A nanobody against a YafO family toxin

The target is a YafO family toxin from a type II toxin-antitoxin system of Stutzerimonas. The site spans helices, loops and a little strand, and mixes acidic side chains with hydrophobic ones.

Target sequence, possibly one domain of the protein: MPAVVISRSLRAALTDEPAKDLAAEFRDYKSGALSFGGTFGRDKRFSWPSEAVSHELWHVHLEDEAAIPTWDRLTANFHLRNYTQDNYTSDTMLVYGRLWAAYKAPFLLHSILSPNGHAMMEDGTGMRALAYEYCAEVDAYRREMPGGGWILVE

Starting nanobody, 122 residues: QVQLQESGGGLVQAGGSLRLSCAASGNISRPHRFGWYRQAPGKERELVAGITSYGLAFYADSVKGRFTISRDNAKNTVYLQMNSLKPEDTAVYYCAVRIYSTSPSRRNTEYWGQGTQVTVSS

Every structure and outcome here reflects a computed view of the interface, and nothing is measured in a lab. Numbering is sequential along each chain rather than by an antibody scheme. All mutations are in the binder, and each mutant is built on the running best, initially the starting nanobody.

With R33K in CDR1, the binder is predicted to end up binding far worse. The arginine forms salt bridges with target E63 and D72 and lies against I68, whereas lysine keeps only the bridge to E63. Charge alone seems insufficient: the broad guanidinium group can span two carboxylates more readily than a lone amine.

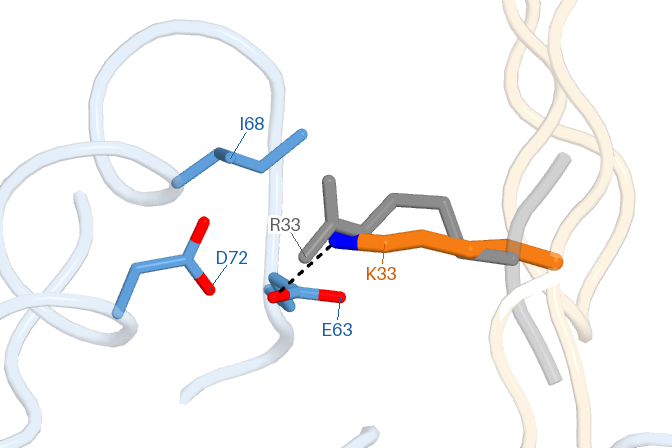
R33K, with the old side chain in gray, the new one in orange and target E63, I68 and D72 in blue. In every panel, a dashed line is a polar contact in that particular model; the text counts only contacts that most of the models share.

S101Q in CDR3 leaves predicted binding on par with the running best. The serine has no steady partner, and glutamine merely grazes target S35, F36, T75 and Y83. The extra reach apparently buys nothing, and serine stays.

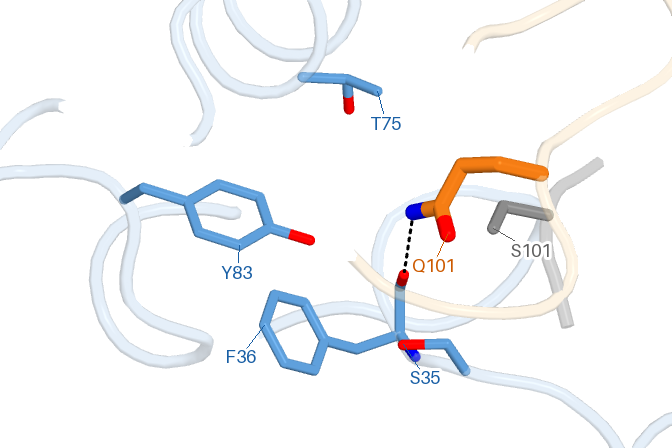
S101Q beside target S35, F36, T75 and Y83.

Y54K in CDR2 sends predicted binding sharply down. The tyrosine rests against target L22, T39 and L62 and hydrogen-bonds to the backbone of E63. The lysine mutant cannot be placed reliably, so I can only infer that a flexible, charged chain replaces that ring poorly.

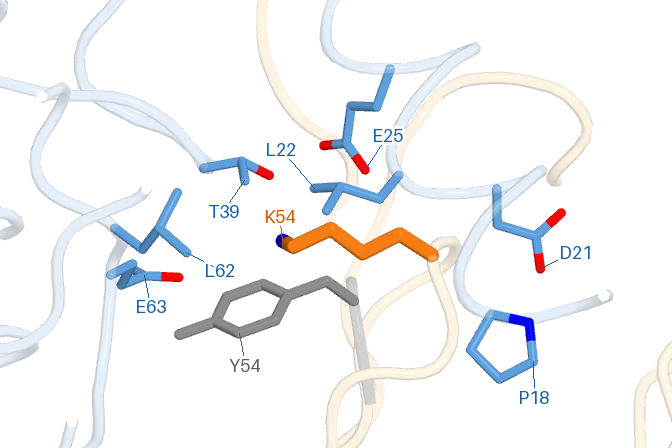
Y54K among target residues including L22, T39, L62 and E63.

As for S53F in CDR2 with Y100Q and P104G in CDR3, the binder is expected to bind worse. Phenylalanine lies against target D21 and E25 but gives up serine's hydrogen bonds to E25 and T39. Glutamine bonds to those two instead and touches target L34, abandoning tyrosine's contact with G38 and bond to E63. Glycine loses proline's contact with target Y83. CDR1 contacts also rearrange, so no single mutation can be blamed.

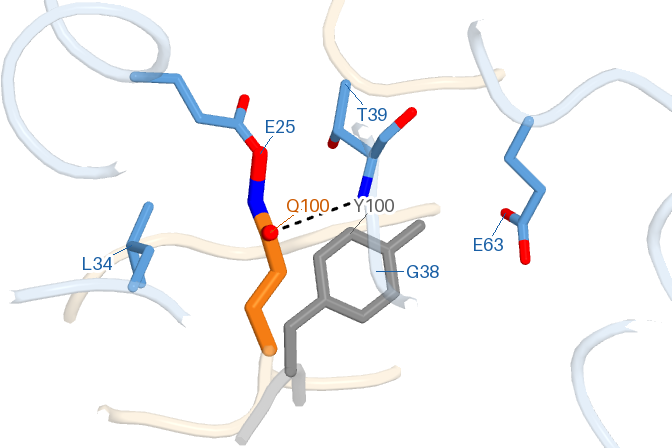
Y100Q with target E25, L34, G38, T39 and E63.

S53E and L56F in CDR2, with R107G in CDR3, give a binder modelled as far looser than the running best. Originally S53 bonds to target E25 and T39, L56 touches target D64, and R107 leans on target F78. The mutant has no dependable binding position. A carboxylate beside target E25 could be repulsive, but that change is not isolated.

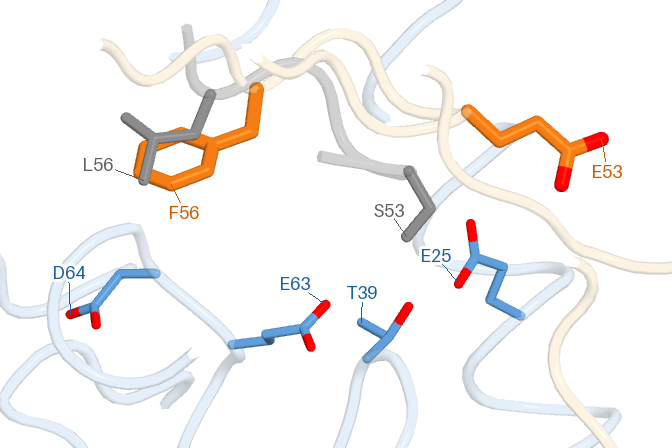
S53E and L56F near target E25, T39, E63 and D64.

Y100R alone brings computed binding down. Arginine gains a salt bridge to target E25 and lies against L34, but tyrosine's contacts with target G38 and E63 go, and binder P31 comes off L34. Even on an acidic surface, a new salt bridge may not repay what it displaces.

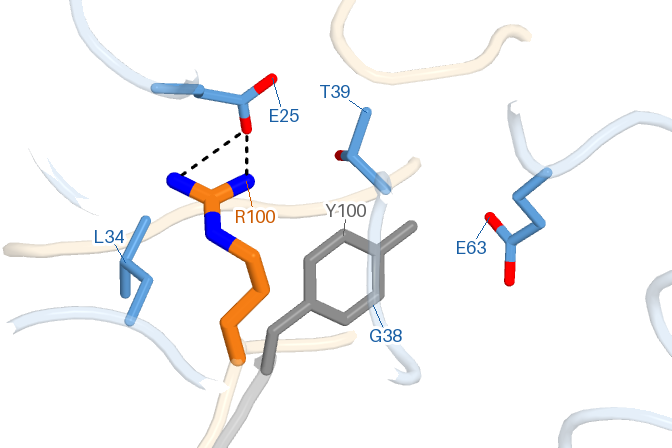
Y100R with target E25, L34, G38, T39 and E63.

With Y54K plus the CDR3 mutations R98Y and T102L, predicted binding ends up far worse. This removes the ring at 54 and the arginine that pairs with target D72, while T102 only skims target A33 to S35. The new arrangement is too uncertain to interpret. Y54K alone is similarly damaging, so we learn little about its companions.

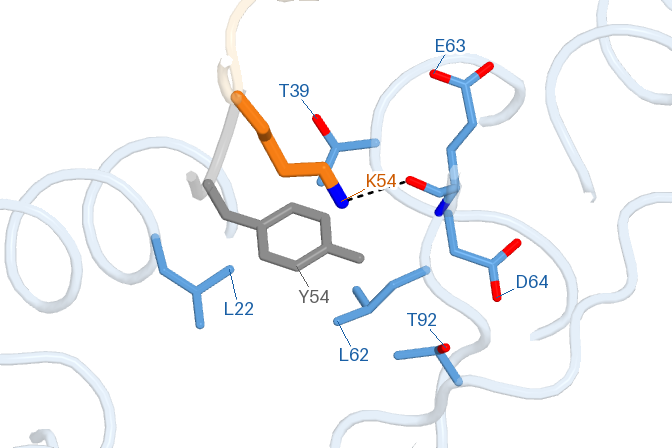
Y54K amid target L22, T39, L62, E63, D64 and T92.

S105G in CDR3 is predicted to bind about as tightly as the running best. Serine only brushes target F78, and glycine makes a backbone hydrogen bond to target Y83. Added flexibility may offset that bond, and the mutation is not kept.

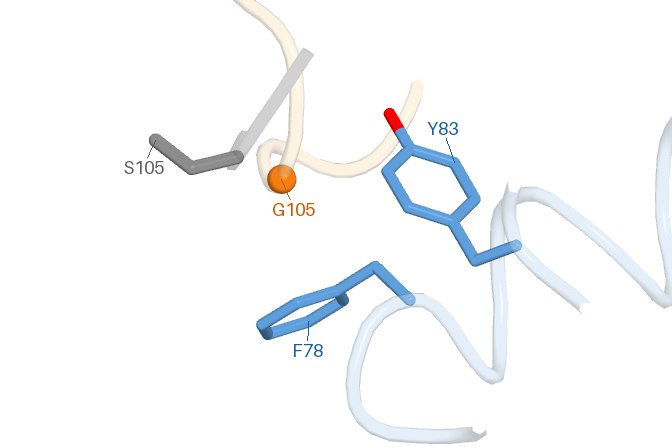
S105G beside target F78 and Y83.

Y54H takes modelled binding steeply down. No trustworthy placement emerges to compare with tyrosine's contacts at target L22, T39, L62 and E63. Histidine is aromatic but smaller and more polar, so it plausibly neither covers the leucines nor reaches the backbone.

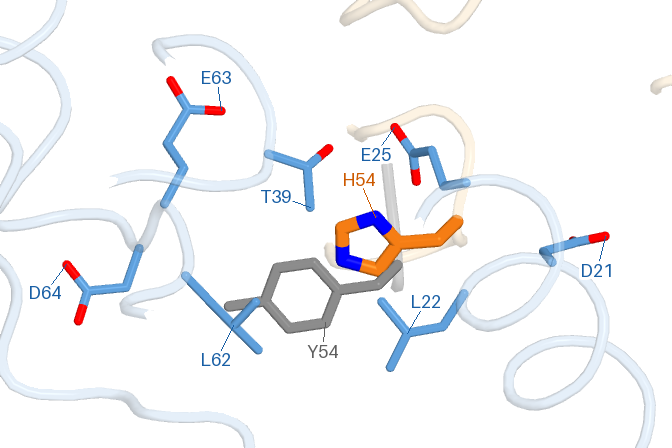
Y54H among target residues including L22, T39, L62 and E63.

As for Y54F, the binder is predicted to bind worse. The ring still meets target L22, T39 and L62, but the bond to the E63 backbone goes with the hydroxyl, and binder L56 leaves target D64. The hydroxyl appears to matter, perhaps by holding CDR2 in register.

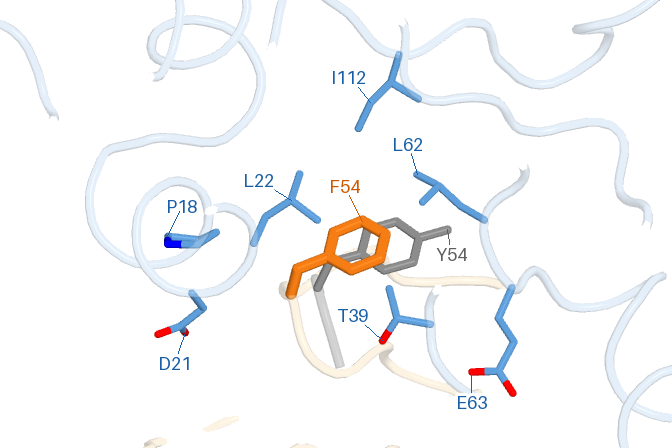
Y54F with target residues including L22, T39, L62 and E63.

Y54R is expected to make the binder looser than the running best. Arginine keeps the contacts with target T39 and L62 and the E63 backbone bond, but misses L22, and binder R33 slips off target I68. Phenylalanine and arginine each do part of tyrosine's job, which may be why they cost less than lysine or histidine.

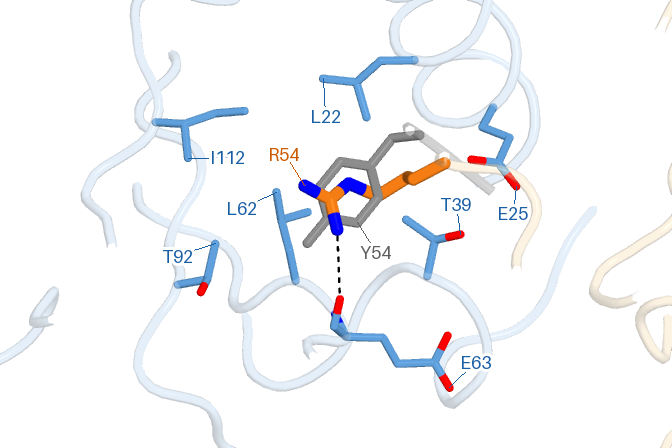
Y54R near target residues including L22, T39, L62 and E63.

R33N, Y59E and Y100N, one in each CDR, push predicted binding far down. N33 hydrogen-bonds to target E63 but loses both salt bridges and the I68 contact. E59 gives up a faint touch on target E65. N100 trades the bond to target E63 for bonds to E25 and T39, and sits against L34 and G38. Given R33K, I suspect the missing arginine, though the effects cannot be separated.

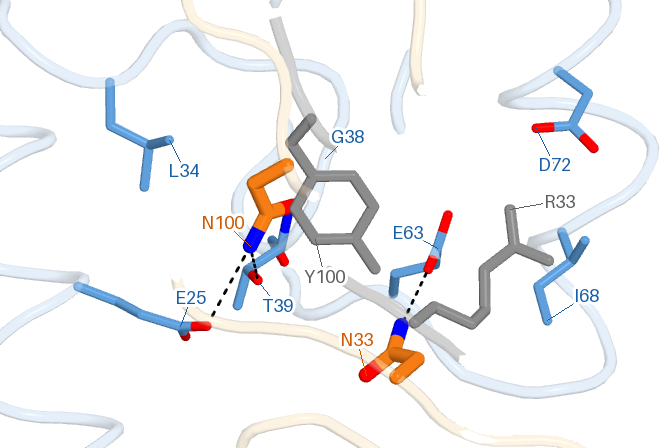
Y100N and R33N with target residues including E25, T39, E63, I68 and D72.

With S105K, the binder is computed to bind about as well as before. Where serine hardly reaches target F78, lysine lies along F78 and Y83 and bonds to Y83 through its backbone. The added contacts bring no clear gain, so the starting nanobody remains the running best.

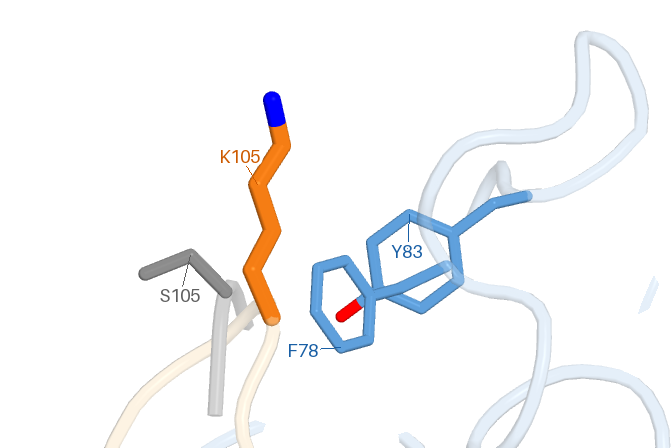
S105K beside target F78 and Y83.

N108P in CDR3 yields a binder predicted to be tighter than the running best. Asparagine only grazes target T75, whereas proline settles against it, and binder S105 now rests on target F78. Proline offers a small nonpolar surface and restricts the backbone, which may steady the loop in a useful shape. This mutant becomes the running best.

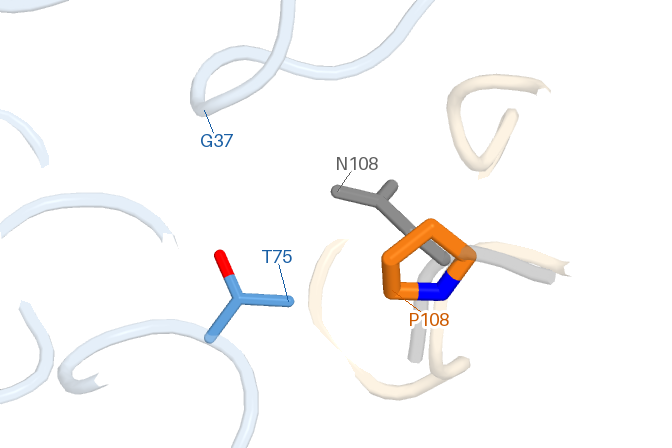
N108P with target G37 and T75.

Adding P31N, T52N and S105P, again one per CDR, drives expected binding sharply down. In the running best, P31 touches target E25 and L34. Asparagine keeps L34, adds G38 and hydrogen-bonds to E25 and T39. Position 52 only skims target E63 either way. P105 moves from target F78 to Y83, while binder P104 loses its hold on target F36 and Y83, and binder R98 no longer lies against target D72. Relocating a proline may disturb both loops, but the contacts identify no single cause.

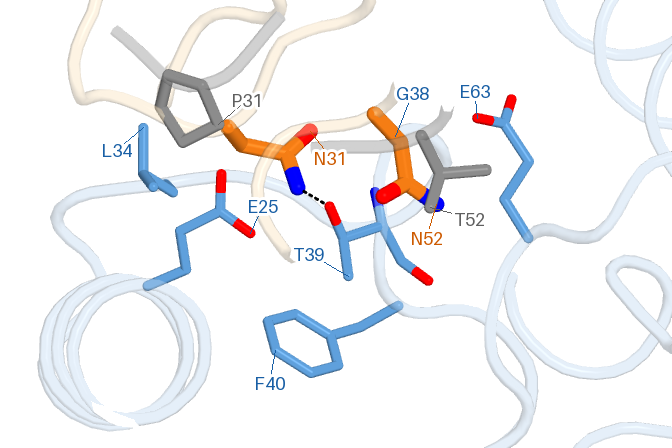
P31N and T52N near target E25, L34, G38, T39, F40 and E63.

As for H32V in CDR1 with R107P and E110I in CDR3, the binder is predicted to end up binding better. Valine meets target G38 and T39, where histidine has no steady contact. P107 exchanges arginine's contacts with target A76 for a seat against T75, F78 and Y83, and proline rings generally pair well with aromatics. Position 110 has no steady partner before or after. The whole binder also shifts: R30 gains a salt bridge to target D28, though near the like-charged R27, P31 leaves target E25 and L34, and Y100 loses its bond to target E63. The gain belongs to the set, and all three are carried forward.

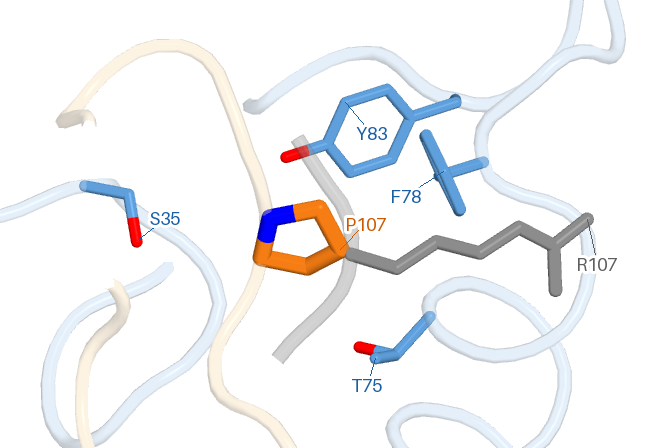
R107P, with the old binder laid onto the new pose, beside target S35, T75, F78 and Y83.

The overall best thus carries H32V, R107P, N108P and E110I. It is predicted to bind far better than the start, with a confidently modelled interface.

Final sequence: QVQLQESGGGLVQAGGSLRLSCAASGNISRPVRFGWYRQAPGKERELVAGITSYGLAFYADSVKGRFTISRDNAKNTVYLQMNSLKPEDTAVYYCAVRIYSTSPSRPPTIYWGQGTQVTVSS

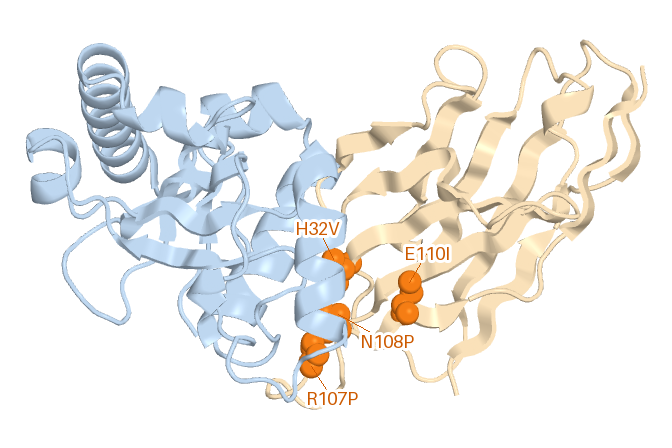
The whole final complex, with the target in pale blue, the binder in pale orange and side chains that differ from the start as orange spheres.

The predictions favor a binder that keeps arginine at 33, bridging target E63 and D72, and tyrosine at 54, covering target L22, T39 and L62 while bonding to the E63 backbone. Tyrosine also beats arginine at 100, and in the final complex it engages target E25, L34, G38 and T39. Around these sit a small hydrogen-bonding side chain at 53, hydrophobic ones at 56 and 58, and an arginine at 98 paired with target D72, though none is tested alone.

Predicted gains come with compact, nonpolar residues: proline at 108, which finally rests on target G37, and, as a group, valine at 32, proline at 107 and isoleucine at 110. The single changes tried at 101 and 105 make little difference. The predictions argue against replacing R33 or Y54, even with close relatives, and against trading established contacts for new polar ones.